The target is a TIR domain-containing protein from Peptococcus.

Target sequence: MILLYKPAVGEERDLALAFLSRVKLAHRVLPDEAAGHTLGALMDGAEGDSGLAAEASAIIFSDDFTEEDVRRILDLIMETGLRFQVPILLTADNRDRRLADILEEITSQQAFIGALAHLQQLIDAVGRLNEKDYDPDKWSELKIAIADANDTLADLVGEDAEAAARARDEIVPRRDALAKSMERLLSYRGPNQ

Starting nanobody, numbered sequentially along the chain: QVKLEESGGGLVQAGGSLRLSCAASERFFSFLDMAWFRQAPGAEREFVAVIGSSDGSTYYADSVKGRFTISRDNAKVTVYLQMNNLKREDTAVYFCAVIKNRFSYRYVESAAYWGQGTQVTVSS

The predicted pose of the binder on its target:
Amino acid sequence: MILLYKPAVGEERDLALAFLSRVKLAHRVLPDEAAGHTLGALMDGAEGDSGLAAEASAIIFSDDFTEEDVRRILDLIMETGLRFQVPILLTADNRDRRLADILEEITSQQAFIGALAHLQQLIDAVGRLNEKDYDPDKWSELKIAIADANDTLADLVGEDAEAAARARDEIVPRRDALAKSMERLLSYRGPNQ
Amino acid sequence: QVKLEESGGGLVQAGGSLRLSCAASERFFSFLDMAWFRQAPGAEREFVAVIGSSDGSTYYADSVKGRFTISRDNAKVTVYLQMNNLKREDTAVYFCAVIKNRFSYRYVESAAYWGQGTQVTVSS
Repeated sequence: MILLYKPAVGEERDLALAFLSRVKLAHRVLPDEAAGHTLGALMDGAEGDSGLAAEASAIIFSDDFTEEDVRRILDLIMETGLRFQVPILLTADNRDRRLADILEEITSQQAFIGALAHLQQLIDAVGRLNEKDYDPDKWSELKIAIADANDTLADLVGEDAEAAARARDEIVPRRDALAKSMERLLSYRGPNQ
Repeated sequence: QVKLEESGGGLVQAGGSLRLSCAASERFFSFLDMAWFRQAPGAEREFVAVIGSSDGSTYYADSVKGRFTISRDNAKVTVYLQMNNLKREDTAVYFCAVIKNRFSYRYVESAAYWGQGTQVTVSS
């Protein structure tokens, strides 16, 4: 059984569903309000009566699929252009987890990893700028955002576990603040240079 | 630089044991799900084992289940793969990686931040 949660409406979805039907792979498109059910309950036929929706998209494979099968099926679906944020393989350990909780955990982890990479790129990009080429007030705001980002990064890698845990939650907001400061700086570019 | 460094590979006789280590350059790897993959000559890279950061849960490829043990030491920012009862088919380059989605850990595209790999060779 393959469960599809919030597959983006369009030609890509229609092609992917047609492919799954043609190769006789059992599948269901879940209603938006299905996210409050556990993976096991959804595989057993639970629908939208959970009253809870999530924002992320998912594709869920039952535990009778091999890794090779999942890889091949996902690659063929991706050839249609259809994408899922959270592919999920059902296991004995995750069957009692709510879909909404899985989606929150994985999207939060993906956002953290992405924000770390982007934050490092932004810090490097600022290092290539010359202060004299930009508005002094916007440059001062940028320096504050850089200092805040560096403080958060230092706490994240430090030995105080409580500070590191708080820093983990701050990485996305710090990346956003630095990115916004950068955008403001580049929009105001100094009178010369 | 963000880096994963594998070590502990080498030549070992069938039935022997080896312990691989993956040292991370940054302590924030302790918040990330981590995995081992391997690639035999002429083959695609395949999943071996994964360990979760939040609950310490572990999952294994069927081919290594009962023989291999993944573990982590967050104080040392290091992930280990204890490999026992090694077989000729375990010969491969072993890679450490970050897992972006531990609910699809067997799928190679769930992994990022690859190390350079360490060679394990099992002789008859």

Every structure here, and every rise, fall or tie in affinity, is computed rather than measured.

What happens with threonine in place of the nanobody's Lys100, valine in place of Phe103 and aspartate in place of Val108? In this CDR3 loop, Lys100 grazes the target and Val108 makes no lasting contact. Phe103 nestles among target Ile88, Asn94, Ile102, Glu105 and Ile106, with a backbone hydrogen bond to Leu89.

Prediction: Affinity is much lower, and no reliable pose emerges. Losing the ring may matter, but the three mutations cannot be separated.

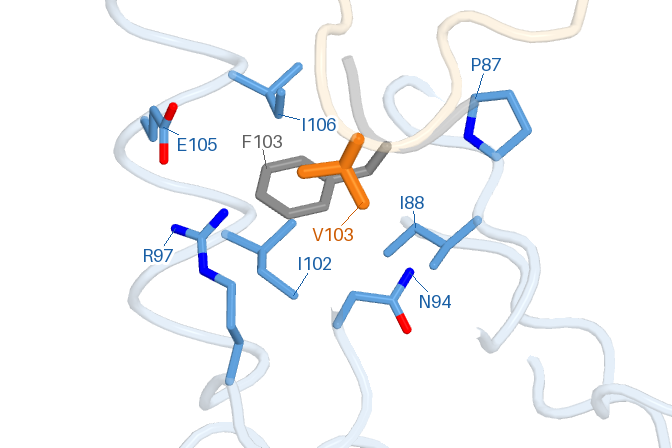
Valine (orange) replaces Phe103 (gray) near target Ile88, Ile102 and Ile106 (blue). Each close-up shows one of several predicted models, with close polar atoms joined by dashes; the text follows the consensus of the predictions, so the two can differ.

How does glycine fare in place of Asp33, a CDR1 residue that only brushes target Gln109?

Prediction: Much lower affinity, with no dependable pose. That faint contact does not explain it; glycine may loosen the loop.

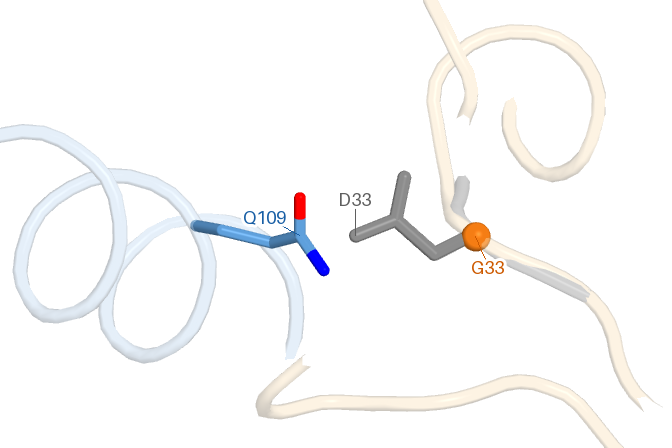
Glycine replaces Asp33 near target Gln109, overlaid on the earlier pose.

What about isoleucine in place of Phe28, serine in place of Phe31 and asparagine in place of Asp33? Phe28 rests on target Leu116 and Leu156, and Phe31 on Leu156, Ala164, Ala165 and Arg168.

Prediction: Affinity is lower, and the nanobody docks differently. Ile28 meets target Phe112 and Arg168, Ser31 skims Gln109, and Asn33 holds nothing. The two rings probably helped seat CDR1.

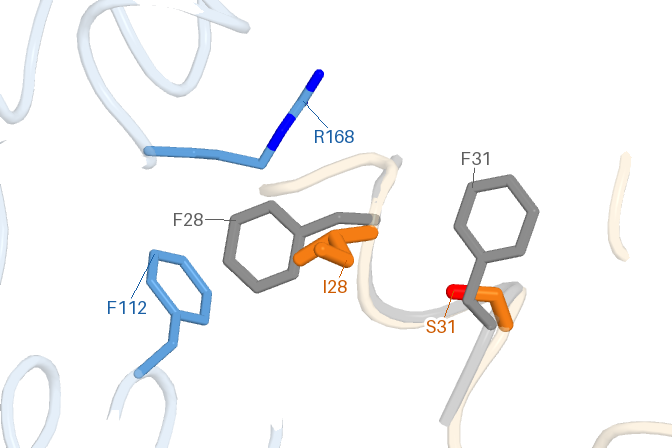
Isoleucine and serine replace Phe28 and Phe31, with target Phe112 and Arg168, in the new pose.

And histidine alone in place of Phe31, on that same largely hydrophobic patch?

Prediction: Affinity is essentially unchanged. The pose differs, though, and His31 has no lasting contact, so the tie does not show that histidine does phenylalanine's job. The starting design remains the baseline.

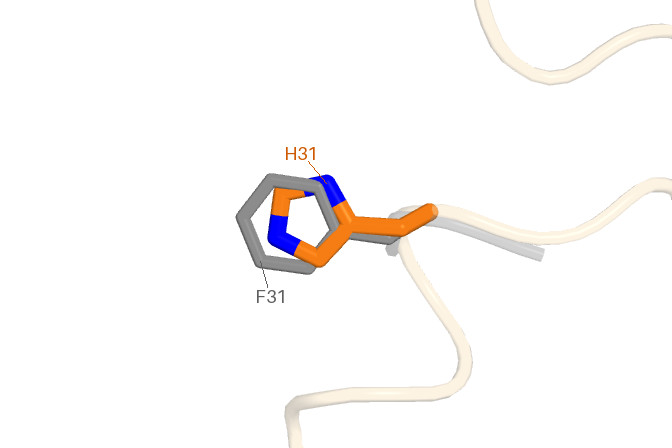
Histidine replaces Phe31 in the new pose, with no target residue nearby.

The next round puts phenylalanine in place of Lys100, isoleucine in place of Phe103 and methionine in place of Tyr107. Besides the contacts already described at 100 and 103, Tyr107 lies against target Arg71 and Leu74 and hydrogen-bonds to Asp75. What follows?

Prediction: Affinity holds about level, in a shifted pose. Phe100 meets target Ile106 and Gln110, Ile103 stays by Ile102 and Ile106, and Met107 reaches Val70 and Pro87 through Leu89. Binder Arg27 and Phe28 lose contacts, so gains and losses may cancel. The baseline stays.

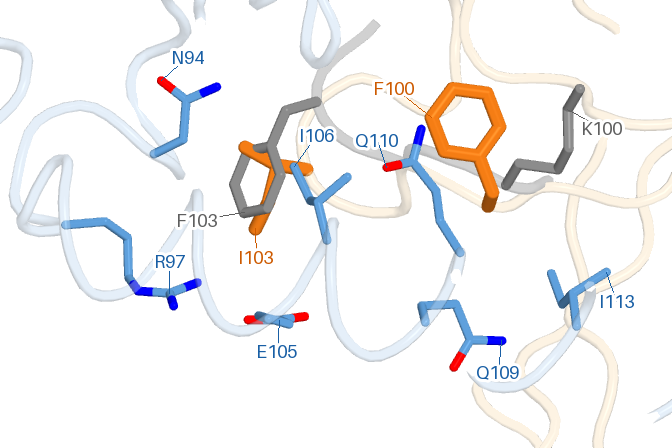
Isoleucine and phenylalanine replace Phe103 and Lys100 near target Asn94, Ile106 and Gln110.

What does asparagine do in place of Arg27? This CDR1 arginine leans on target Val157, hydrogen-bonds to its backbone and forms a salt bridge with Glu159.

Prediction: Affinity is far lower, and the pose becomes uncertain. Short, neutral asparagine presumably lacks the reach and charge for this acidic loop.

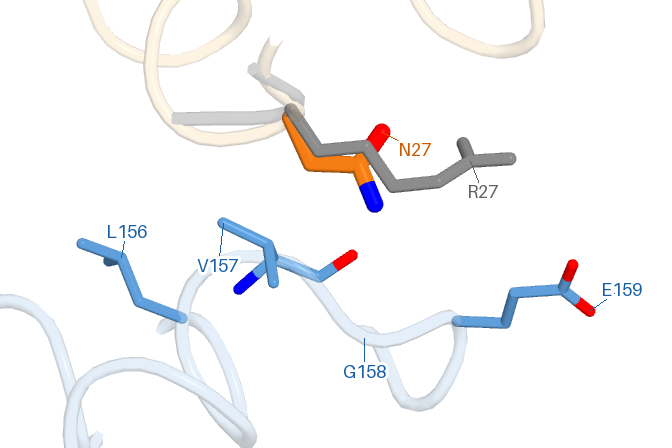
Asparagine replaces Arg27 near target Val157 and Glu159, overlaid on the earlier pose.

How about arginine in place of Ser30, a CDR1 residue with no lasting target contact?

Prediction: Affinity is higher. Arg30 hydrogen-bonds to the backbone of target Gly158, apparently spanning a gap too wide for serine, and its charge may suit nearby Glu159 and Asp160. This becomes the baseline.

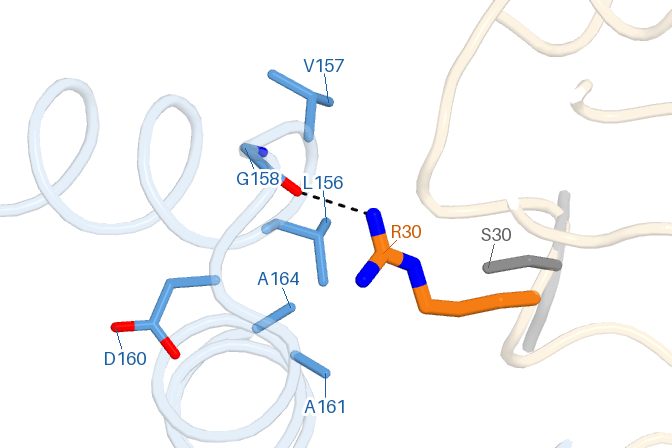
Arginine replaces Ser30 near target Gly158 and Asp160.

What comes of leucine in place of Phe103, in the pocket lined by target Ile88, Asn94, Ile102, Glu105 and Ile106?

Prediction: Affinity is much lower. Leu103 keeps only Ile102 and Ile106, and the backbone bond to target Leu89 disappears. A flat ring probably fills this pocket better; isoleucine was tolerated only alongside other mutations and a shifted pose.

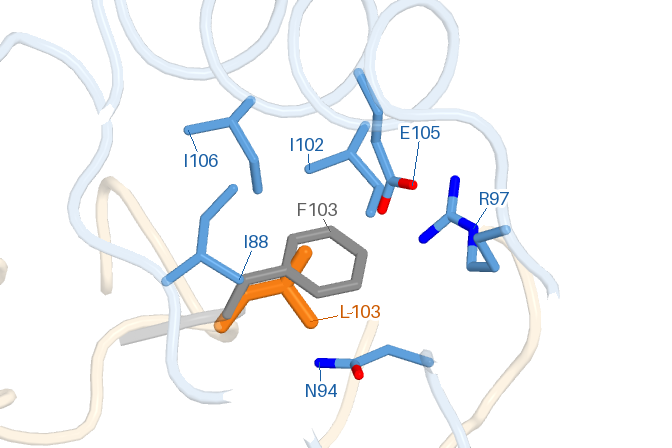
Leucine replaces Phe103 among target Ile88, Ile102 and Ile106.

What if tryptophan goes in place of Arg30, which bonds to target Gly158?

Prediction: Lower affinity results. Trp30 settles against target Ala161, and binder Phe31 gains a backbone bond to Gln109, but these seem not to repay the lost Gly158 bond and positive charge.

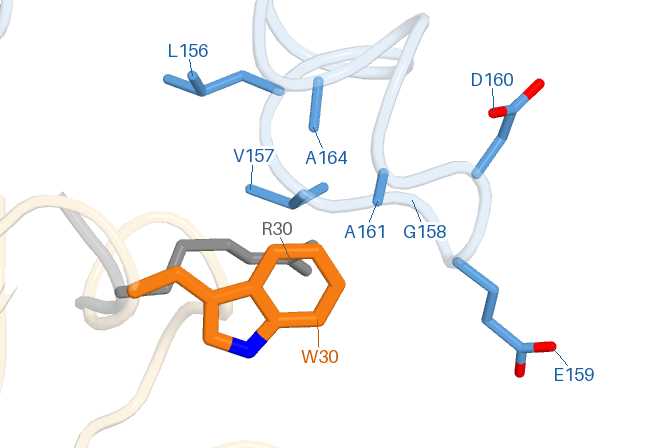
Tryptophan replaces Arg30 near target Gly158 and Ala161.

How does the design respond to lysine in place of Arg30, leucine in place of Asn101 and tryptophan in place of Tyr113? Arg30 holds target Gly158. In CDR3, Asn101 hydrogen-bonds to the backbone of target Pro87 and touches Ile106, while Tyr113 touches Ile113.

Prediction: Affinity is far lower, without a trustworthy pose. Leucine's side chain cannot hydrogen-bond, which is one possible cause, but this round isolates none.

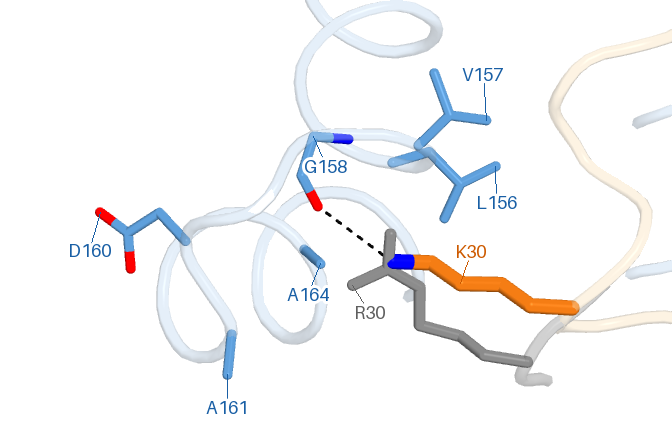
Lysine replaces Arg30 near target Gly158 and Asp160.

What about tyrosine in place of Phe28, whose ring lies on target Leu116 and Leu156?

Prediction: Affinity comes out higher, and the mutation joins the baseline. Tyr28 keeps both leucines, while binder Phe31 gains contact with target Phe112 and a backbone bond to Gln109. The hydroxyl has no evident partner, so the benefit may come from how CDR1 settles.

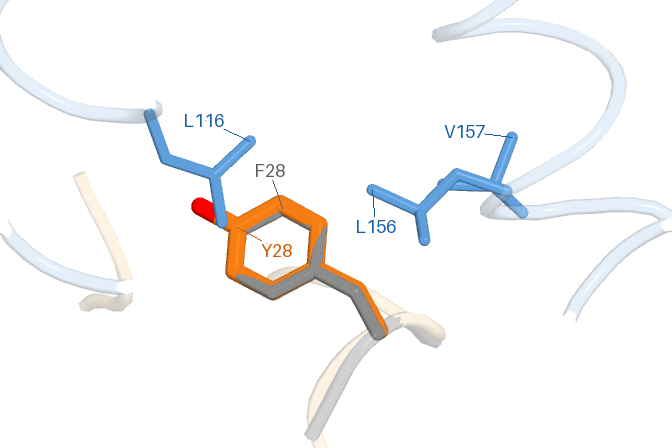
Tyrosine replaces Phe28 beside target Leu116, Leu156 and Val157.

What happens with glutamate in place of Phe31, which now touches target Gln109, Phe112, Leu156, Ala164, Ala165 and Arg168?

Prediction: Affinity is much lower. The nanobody adopts another pose, with Glu31 disengaged. Burying a charge on this greasy patch is probably too costly, even with Arg168 nearby.

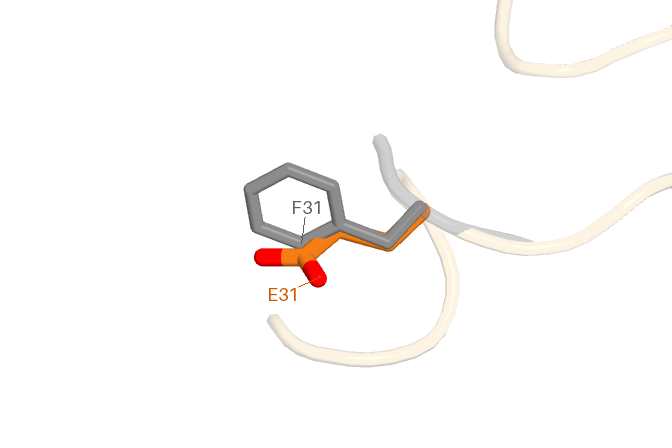
Glutamate replaces Phe31 in the new pose, with no target residue nearby.

And tyrosine in place of Phe103, between target Ile88, Ile102 and Ile106?

Prediction: There is no appreciable change in affinity. Tyr103 preserves the ring's contacts and adds hydrogen bonds to target Arg97 and Glu105, which may only offset the water its hydroxyl gives up. The baseline keeps phenylalanine.

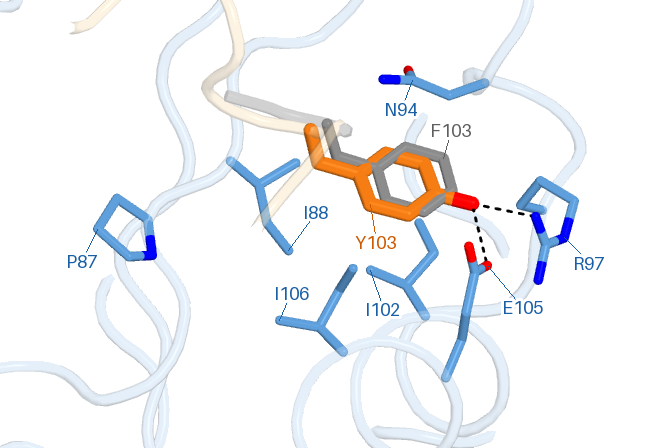
Tyrosine replaces Phe103 near target Arg97, Glu105 and Ile106.

What follows from aspartate in place of Phe31, tyrosine in place of Ser53 and phenylalanine in place of Asn101? Phe31 covers its hydrophobic patch, Ser53 in CDR2 has no lasting contact, and Asn101 bonds to target Pro87.

Prediction: Affinity is far lower, in a different pose. Asp31 and Tyr53 engage nothing, and Phe101 lands on target Gln85 and Gln110. The result echoes glutamate at 31, though any of the three could contribute.

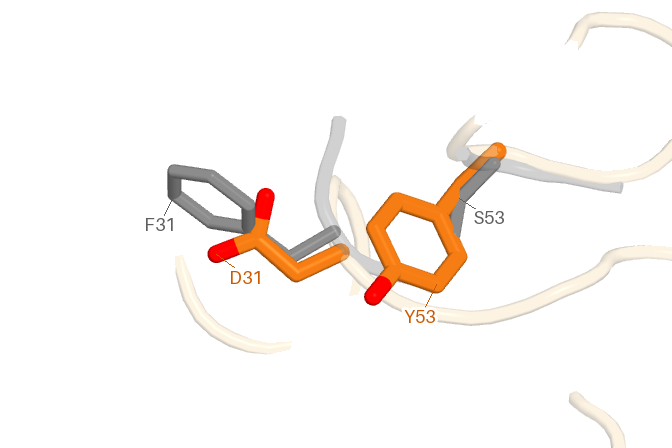
Aspartate and tyrosine replace Phe31 and Ser53 in the new pose, with no target residue nearby.

What about tryptophan in place of Ser104, arginine in place of Tyr105 and aspartate in place of Glu109? In CDR3, Ser104 touches target Pro87, Tyr105 touches Thr91, and Glu109 has no steady partner.

Prediction: Affinity is higher, and all three enter the baseline. Trp104 spreads over target Phe61, Val70, Leu74, Pro87, Ile88 and Leu89. Arg105 forms a salt bridge with target Asp93, and Asp109 takes over the bridge to target Arg71 from framework Glu44. Filling a hydrophobic hollow and pairing charges at its rim both plausibly help, but their shares are unknown.

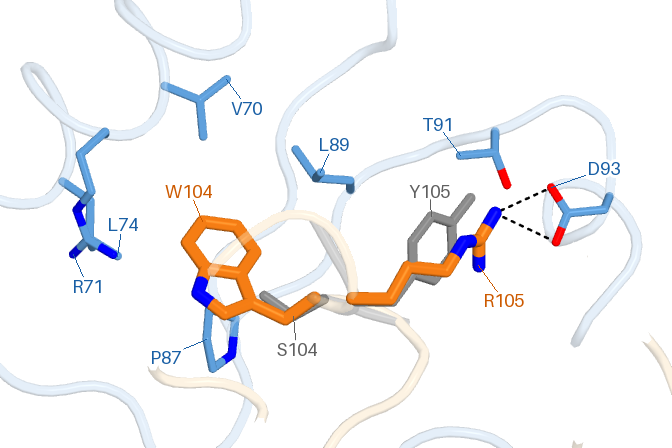
Tryptophan and arginine replace Ser104 and Tyr105 near target Val70, Leu74, Leu89 and Asp93.

How does valine fare in place of Asn101, which touches target Ile106 and bonds to the Pro87 backbone?

Prediction: Much lower affinity, and no convincing pose. Like leucine and phenylalanine earlier, valine has no polar side-chain group, suggesting that asparagine's hydrogen bond helps position CDR3.

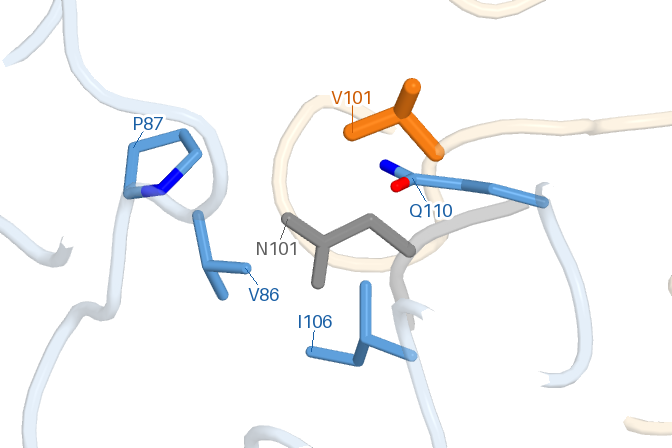
Valine replaces Asn101 near target Pro87 and Ile106.

What does valine do in place of Tyr107, which now lies against target Glu67, Val70, Arg71 and Leu89 and bonds to the Glu67 backbone?

Prediction: Affinity is lower. Val107 loses touch with the target, and the salt bridges from binder Arg106 to Glu67 and Asp109 to Arg71 vanish, though Glu44 regains Arg71. Valine seems too short, whereas the longer methionine still reached the target.

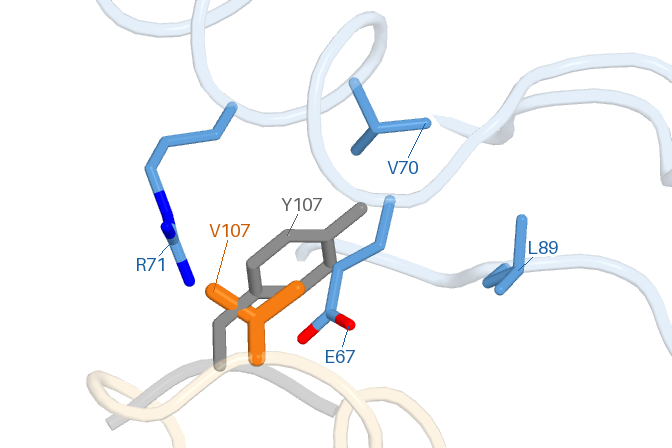
Valine replaces Tyr107 near target Glu67, Val70, Arg71 and Leu89.

The best design carries Tyr28, Arg30, Trp104, Arg105 and Asp109. Its predicted affinity is much higher than the starting design's, and its interface is modelled with confidence.

Its sequence: QVKLEESGGGLVQAGGSLRLSCAASERYFRFLDMAWFRQAPGAEREFVAVIGSSDGSTYYADSVKGRFTISRDNAKVTVYLQMNNLKREDTAVYFCAVIKNRFWRRYVDSAAYWGQGTQVTVSS

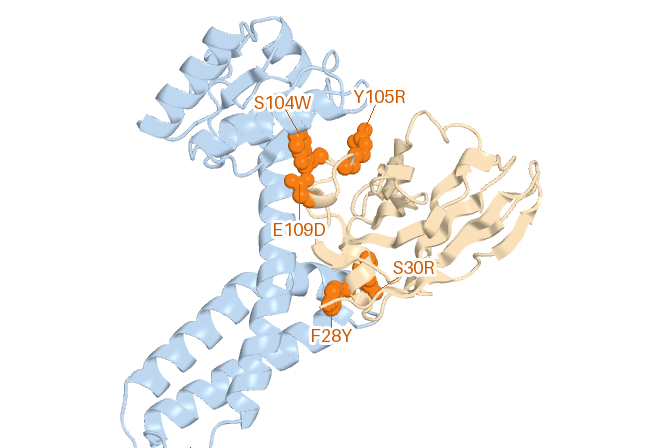
The final complex, with the target pale blue, the nanobody pale orange and mutated side chains as orange spheres.

For this target, the predictions favor aromatic anchors flanked by well-placed polar groups. In CDR1, that means tyrosine at 28 and phenylalanine at 31 on the patch around target Leu156, with arginines at 27 and 30 by the Val157 to Glu159 stretch. In CDR3, it means asparagine at 101 for the target's Pro87 backbone, phenylalanine or tyrosine at 103, and a long side chain such as tyrosine at 107. Trp104, Arg105 and Asp109 are favored as a set, covering the hollow by target Val70 and pairing with Asp93 and Arg71.

The predictions argue against acids at binder position 31, glycine at 33, nonpolar residues at 101, leucine at 103, tryptophan at 30, and short side chains at 27 or 107.